# Changing a nanobody against a DUF551 protein

The nanobody covers a largely hydrophobic surface formed by strands and the C-terminal loop of its target, a DUF551 domain-containing protein from Ligilactobacillus equi. All structures and outcomes here are computed predictions, not laboratory measurements.

Target sequence: MQWIKVEAQPKEQVSSHNTVFDYLSEMPEDDQEILMSDGHEIWIECYSFYDDETSFDDYLSEGKKIWWMPLPELPIKWV

Starting nanobody: QVQLVESGGGLVQAGGSLRLSCVVSGSPGLILAMGWYRQAPGKQRELVAAIRPLGTTVYVDSVKGRFTISKDNAKKTVYLQMNSLKPEDTADYFCNLFFLSGELEEVWGQGTQVTVSS

Backbone model:
Amino acid sequence: MQWIKVEAQPKEQVSSHNTVFDYLSEMPEDDQEILMSDGHEIWIECYSFYDDETSFDDYLSEGKKIWWMPLPELPIKWV
Amino acid sequence: QVQLVESGGGLVQAGGSLRLSCVVSGSPGLILAMGWYRQAPGKQRELVAAIRPLGTTVYVDSVKGRFTISKDNAKKTVYLQMNSLKPEDTADYFCNLFFLSGELEEVWGQGTQVTVSS
């Protein structure tokens, strides 16, 4: 499995809970189901971006290190 | 130990309906997909339908509009609603669980027979 480390830097601090980031790493497509990790747990979420905000912004605002990857393809169909 | 038990198969006339159930026991960790496959005598096993954790579904073309996959997370159960059944749907139907438990794993049920008479 090949994890993509999320790398970003803040654009601007606009409020305590509303920071927008410039992302420097490869990012998912909008509406993509993905695997997420913080190095301790793995979970699934749907990636979104909307009006300069992403579903990763809150993790980064909380100072979390996160990785993502696409969901693995379904097992090879029996042929 | 993760196990799958299918039920709901049987004999039905063409145009009829059946609902298959697959109950998951044990602790699979992170489920990546649940699905139904089928195998007719002398043929290869094929994907019928699969459902992703967030609800995205995939169907083989021959069942689209007739079959619906669904899940009930509280009951740890996946369903296949089969409507407008055809003799060509006659097969053993197998539940499959694709999951991450340290590594990518899959588990199969023992199958439930569906026979559609003309």
């Amino acid at each position: 499995m090949q994890w993509i480390k999320v790398e970003a830097q803040p654009k601007e601090q606009v409020s305590s809970h509303n920071t927008v980031f410039d992302y420097l790493s490869e990012m998912p497509e909008d509406d993509q189901e993905i695997l997420m990790s913080d190095g301790h747990e793995i979970w699934i979420e749907c990636y979104s971006f909307y009006d300069d905000e992403t579903s990763f912004d809150d993790y980064l605002s909380e100072g979390k290190k996160i990785w993502w990857m696409p969901l693995p393809e379904l097992p090879i169909k029996w042929v | 130990q993760v196990q799958l038990v299918e039920s709901g198969g049987g004999l039905v006339q063409a145009g009829g309906s059946l609902r298959l159930s697959c109950v998951v026991s044990g602790s699979p960790g992170l489920i990546l997909a649940m699905g139904w496959y089928r195998q007719a005598p002398g043929k290869q096993r094929e994907l019928v339908a699969a459902i992703r954790p967030l609800g995205t579904t995939v169907y083989v073309d021959s069942v689209k509009g007739r079959f619906t996959i669904s899940k009930d997370n509280a009951k740890k159960t996946v369903y296949l609603q089969m409507n407008s059944l055809k003799p060509e749907d006659t097969a053993d139907y197998f539940c499959n669980l694709f999951f991450l438990s340290g590594e990518l794993e899959e588990v199969w049920g023992q199958g439930t027979q569906v026979t559609v008479s003309s």

Numbering is sequential along each chain, and residues belong to the binder unless marked as the target's. Each candidate is compared with its parent, the best design so far, and changes carry forward only where stated.

## L30->V

Q: L30 in CDR1 rests against target I42 and I44. How does L30->V compare with the parent?

A: It probably matches the parent, which stays. Valine keeps both hydrophobic contacts, but the pose shifts: A33 and A50 replace R45 against target W78, and R52 loses its hydrogen bond to target P72.

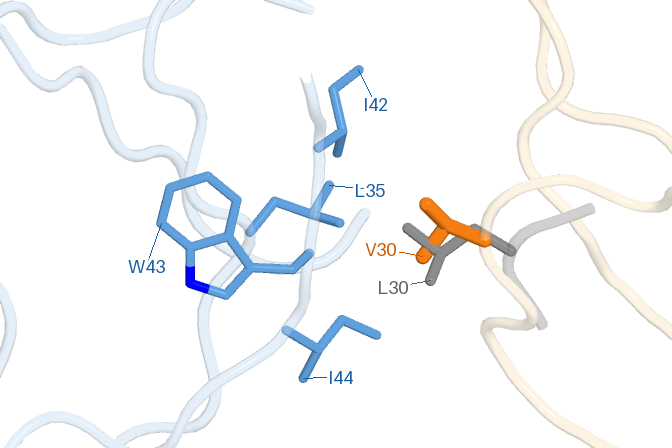
L30->V near target I42 and I44, with the old side chain gray, the new orange and target residues blue. Only one of the repeated predictions is pictured each time, with dashes for its possible hydrogen bonds; a bond that most other predictions lack is treated as absent in the text.

## L54->Y and L104->M

Q: L54 in CDR2 contacts target E33, I44, E45 and C46, while L104 in CDR3 meets target P72. Would L54->Y with L104->M strengthen binding?

A: Yes, predicted binding strengthens, and both changes carry forward. Those contacts persist, although L100 leaves target I42. New hydrogen bonds, from Y54 to the target's I44 backbone and from G55's backbone to target E33, may explain the gain.

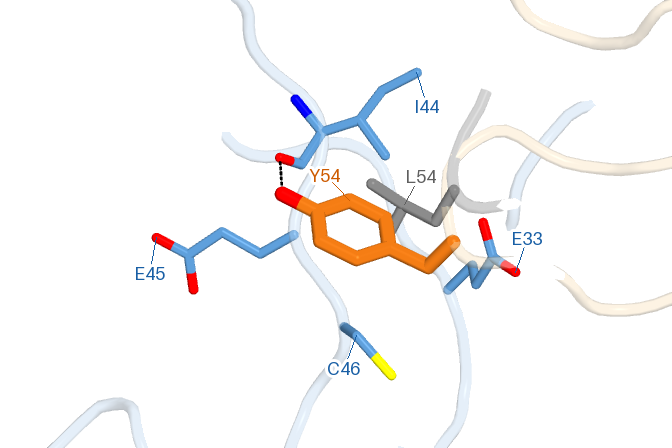
L54->Y beside target E33, I44, E45 and C46.

## R52->K and P53->E

Q: In CDR2, R52 contacts target E33, L71 and L74 and hydrogen-bonds to the target's P72 backbone, while P53 meets target I44. Would R52->K with P53->E make the complex more or less stable?

A: Far less stable, by prediction, with no reliable pose. Lysine may lack arginine's reach, and glutamate may suit the hydrophobic patch poorly.

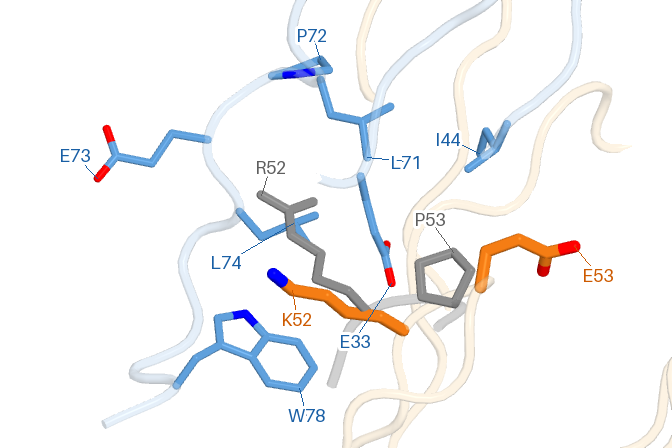
R52->K and P53->E near target I44, L71 and P72.

## A33->L and R52->N

Q: A33 in CDR1 grazes target L74, which R52 also contacts. How does A33->L with R52->N fare?

A: It probably falls far below the parent, and its placement is uncertain. Leucine may crowd the interface, while asparagine seems too short to replace arginine.

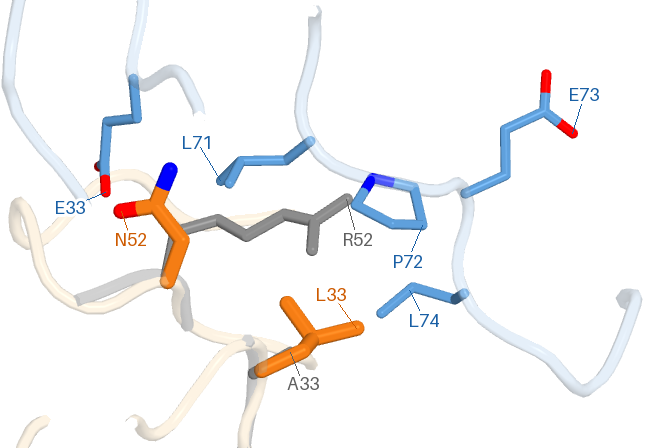
A33->L and R52->N laid onto the parent's pose, near target P72 and L74.

## Y54->W

Q: Y54 lies across the target's strands, hydrogen-bonding to target E33 and I44. Would Y54->W strengthen binding?

A: No, predicted binding weakens greatly, and no dependable pose emerges. Tryptophan is bulkier and lacks tyrosine's hydroxyl, so an aromatic ring alone seems insufficient.

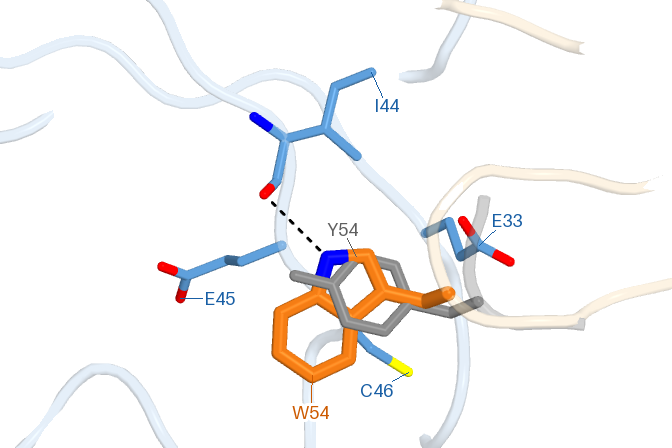
Y54->W beside target E33, I44, E45 and C46.

## Y54->L and E106->D

Q: Y54 bonds to the target's I44 backbone, and E106 in CDR3 brushes target P75. Would Y54->L with E106->D raise or lower the complex's stability?

A: Predicted stability falls. D106 contacts target P75 and forms a salt bridge with target K77, but the hydrogen bonds gained alongside Y54 disappear, which may outweigh that benefit.

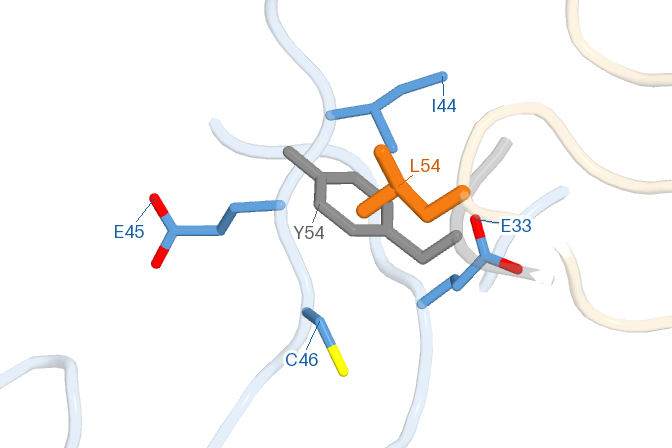
Y54->L beside target E33, I44, E45 and C46.

## L32->S and F98->S

Q: L32 in CDR1 touches target P72, and F98 in CDR3 covers target P72, L74 and P75. How does L32->S with F98->S compare?

A: It probably underperforms the parent by far, with no convincing placement. Small polar serines likely cover this hydrophobic loop poorly.

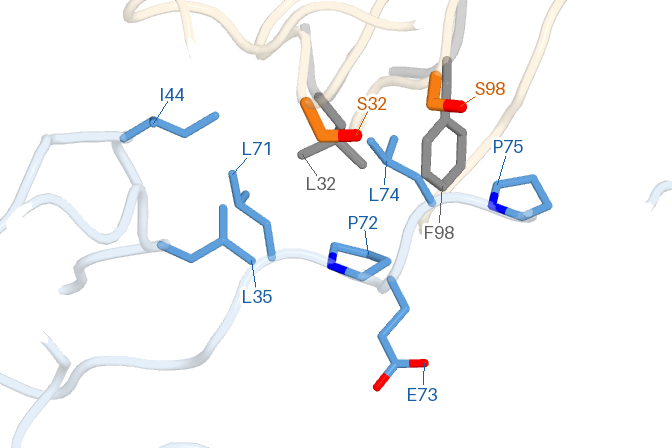
L32->S and F98->S near target P72, L74 and P75.

## P53->D and E106->F

Q: P53 sits against target I44, and E106 skims target P75. Would P53->D with E106->F tighten binding?

A: No, modelled binding is much weaker and the pose unresolved. Placing a charge against the target's isoleucine may be costly, though phenylalanine could also contribute.

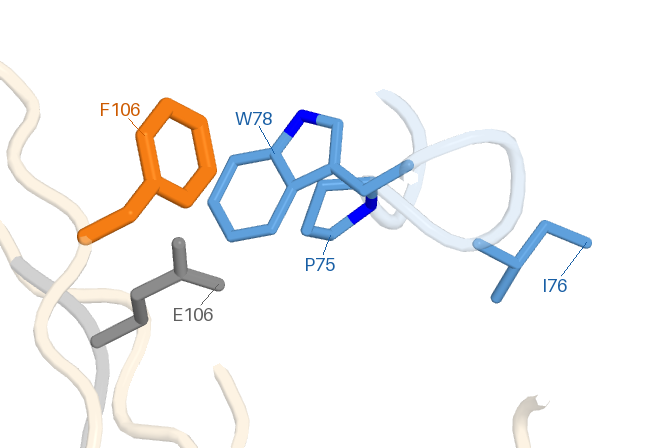
E106->F near target P75, I76 and W78.

## T56->H

Q: T56 in CDR2 hydrogen-bonds to target E33 through both backbone and side chain. Would T56->H make the complex more or less stable?

A: More stable, by prediction, and it carries forward. H56 keeps those bonds, lies against target D31 and E33, and hydrogen-bonds to target D31's backbone and side chain. L100 also regains target I42. Histidine's longer polar side chain plausibly spans both acids.

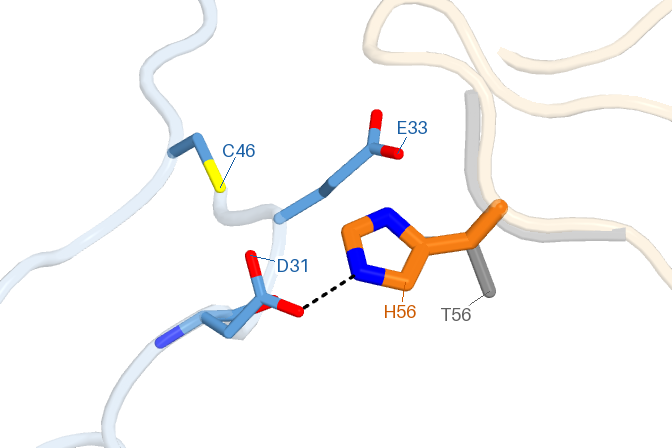
T56->H beside target D31, E33 and C46.

## Y54->K and F98->S

Q: Y54 covers the strands around target I44, and F98 the loop around target L74. How does Y54->K with F98->S perform?

A: Probably far below the parent, with no trustworthy pose. Losing both rings may loosen both hydrophobic patches at once.

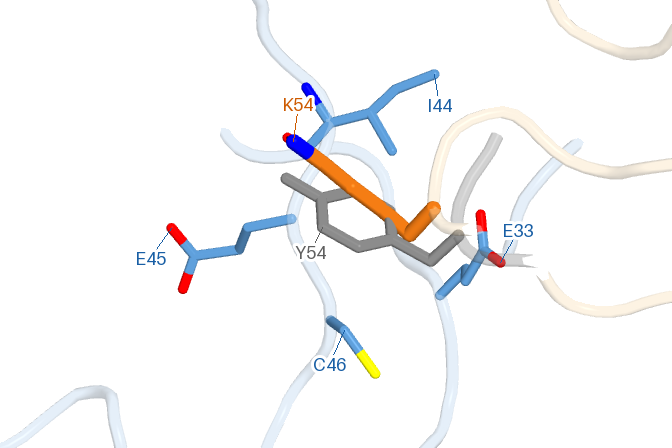
Y54->K beside target E33, I44, E45 and C46.

## I31->V and E106->G

Q: I31 in CDR1 grazes target I44, and E106 now rests on target P75. Would I31->V with E106->G strengthen binding?

A: Yes, predicted binding strengthens, and both changes carry forward. V31 still grazes target I44, and G106 makes no lasting contact. A33 meets target L74, while framework Y37 and R45 gain hydrogen bonds to the target's backbone at P75 and W78. Some packing against target P72 and I76 is lost. Removing the glutamate may let the framework settle differently, but neither change is tested alone.

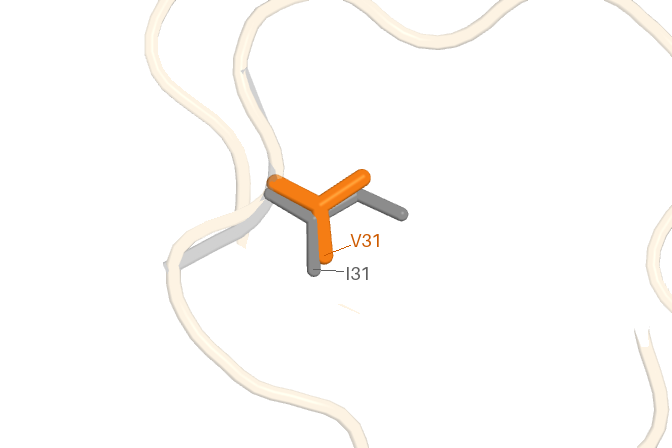
I31->V, with no target residue close enough to draw.

## R52->I and Y54->H

Q: R52 and Y54 hydrogen-bond to the target's backbone at P72 and I44. Would R52->I with Y54->H raise or lower the complex's stability?

A: Computed stability drops sharply, leaving the pose uncertain. Isoleucine's side chain cannot hydrogen-bond, and histidine may fall short of tyrosine's partner.

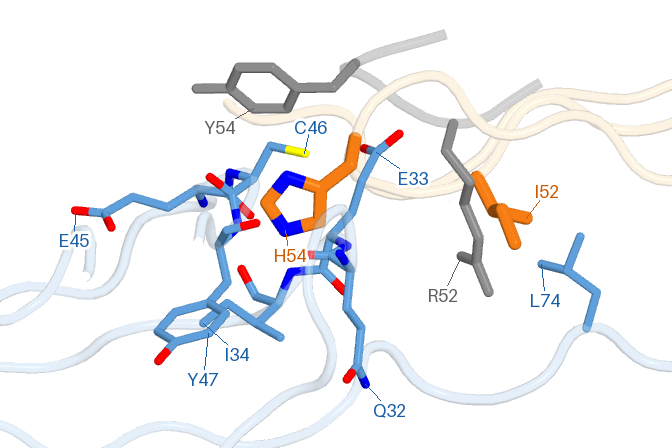
R52->I and Y54->H laid onto the parent's pose, near target E33, C46 and L74.

## A33->V and Y54->R

Q: A33 now sits against target L74, and Y54 covers target I44 through C46. How does A33->V with Y54->R compare?

A: It probably trails the parent by far, without a reliable placement. Valine may crowd a tight spot, and flexible arginine may replace the ring poorly.

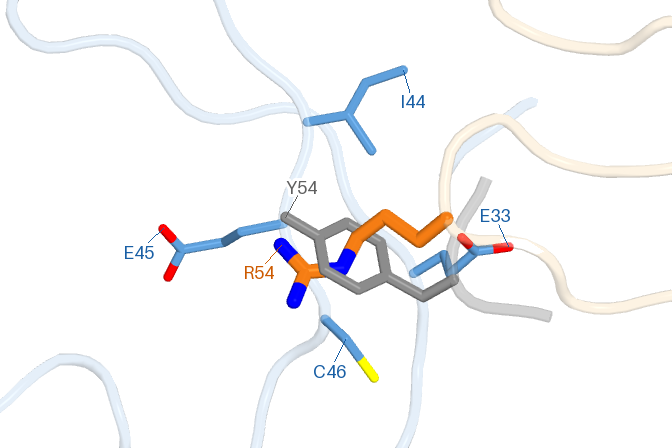
Y54->R beside target E33, I44, E45 and C46.

## L30->W and P53->E

Q: L30 contacts target I42, W43 and I44, sharing the last with P53. Would L30->W with P53->E tighten binding?

A: No, predicted binding weakens greatly. W30 keeps target W43 and I44 but loses target I42. E53 leaves target I44, instead bonding through its backbone to target E33. Reduced hydrophobic cover may explain the drop.

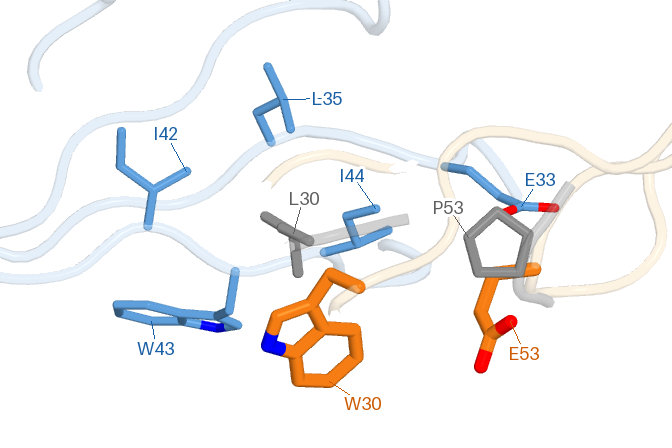
L30->W and P53->E near target E33, I42, W43 and I44.

## L30->Y and H56->Y

Q: L30 lies along target I42 through I44, and H56 bonds to target D31 and E33. Would L30->Y with H56->Y make the complex more or less stable?

A: Far less stable, by prediction, with no clear pose. The larger rings may crowd the strand and disrupt histidine's hydrogen-bond network.

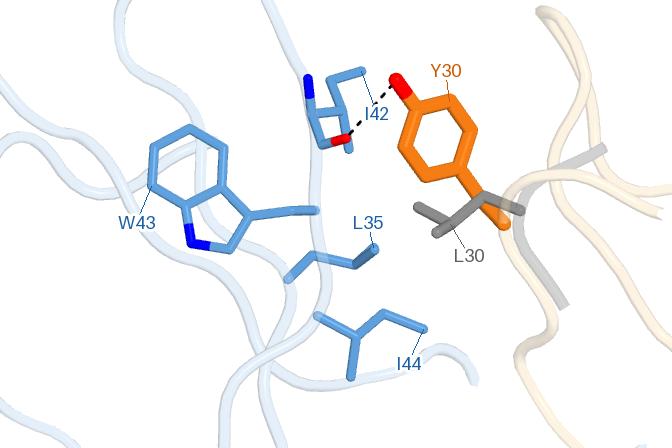
L30->Y near target L35, I42, W43 and I44.

## L30->Y and G55->P

Q: L30 touches target I42 through I44, and G55 in CDR2 bonds through its backbone to target E33. How does L30->Y with G55->P fare?

A: Probably far worse than the parent, with doubtful placement. Proline lacks a backbone amide hydrogen and may distort the loop, while tyrosine may fit poorly.

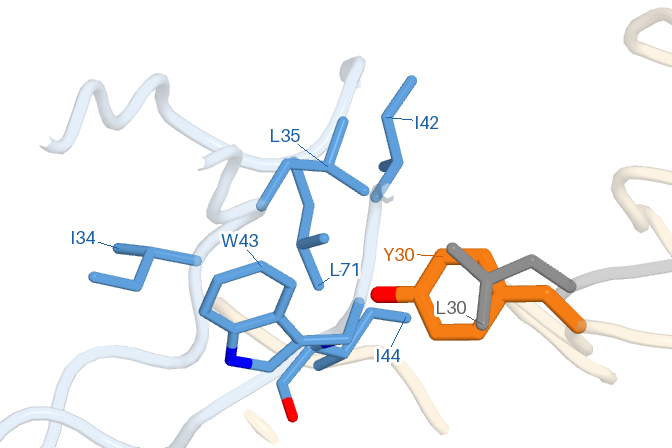
L30->Y laid onto the parent's pose, near target I42, W43 and I44.

## P53->I and G55->R

Q: P53 meets target I44, and G55 bonds to target E33. Would P53->I with G55->R strengthen binding?

A: No, expected binding is far weaker, and no credible pose appears. CDR2 may need proline's rigidity or glycine's freedom to hold its shape.

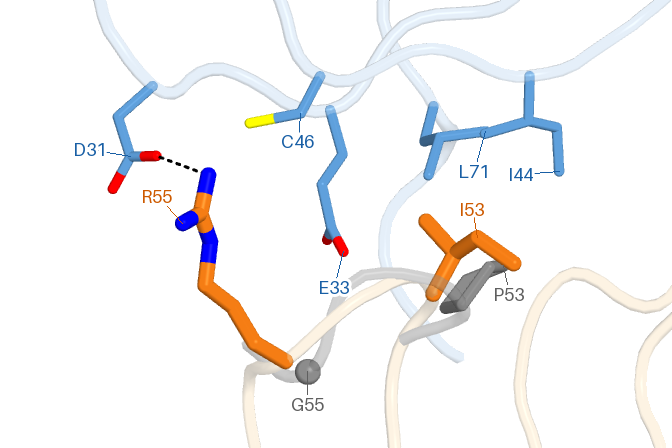
P53->I and G55->R near target D31, E33 and I44.

## L30->F and P53->T

Q: L30 and P53 both lean on target I44. Would L30->F with P53->T raise or lower the complex's stability?

A: Predicted stability falls steeply, and the arrangement is uncertain. Extra bulk at 30 or a looser CDR2 could be responsible.

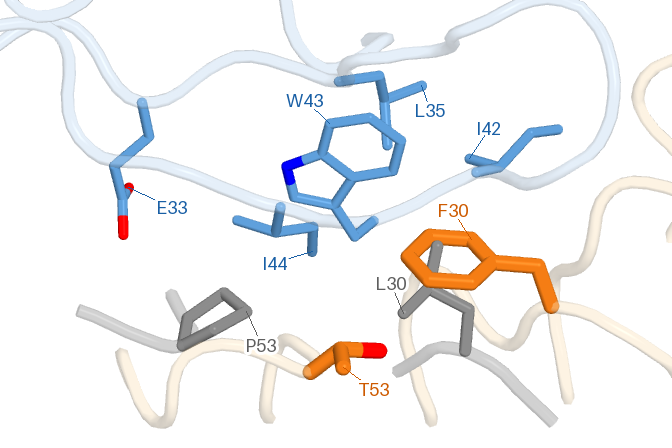
L30->F and P53->T near target I42, W43 and I44.

## What this target wants

The best design carries I31->V, L54->Y, T56->H, L104->M and E106->G. It is predicted to far outperform the start, with moderate confidence in its interface.

Final sequence: QVQLVESGGGLVQAGGSLRLSCVVSGSPGLVLAMGWYRQAPGKQRELVAAIRPYGHTVYVDSVKGRFTISKDNAKKTVYLQMNSLKPEDTADYFCNLFFLSGEMEGVWGQGTQVTVSS

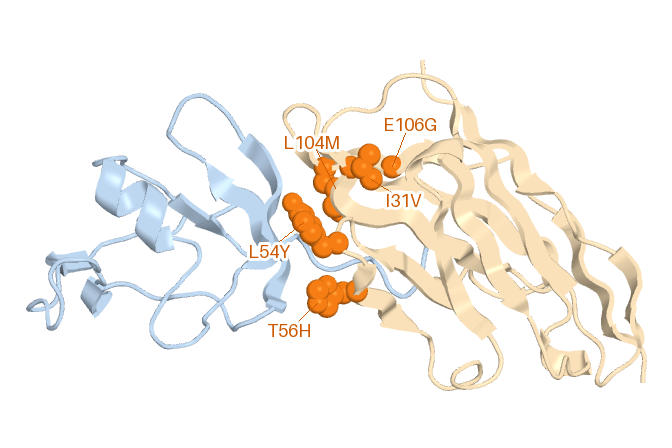
The final complex, target pale blue and binder pale orange, with side chains that differ from the start as orange spheres.

On the target's strands, the predictions favor a modest aliphatic residue at binder position 30, proline at 53, and tyrosine at 54, which combines packing with hydrogen bonding. Beside the target's acidic D31 and E33, they favor G55's backbone and H56's polar ring.

Along the target's C-terminal loop, they favor keeping R52's hydrogen bond, hydrophobic L32, F98 and M104, and a small A33. Framework Y37, R45 and L47 bond to the target's backbone, possibly helped by glycine at 106.

The predictions disfavor tryptophan at 54. They also disfavor candidates with aromatics at 30, serine at 98, or replacements of A33, R52, P53 or G55, though these changes all come in pairs, so their individual costs remain uncertain.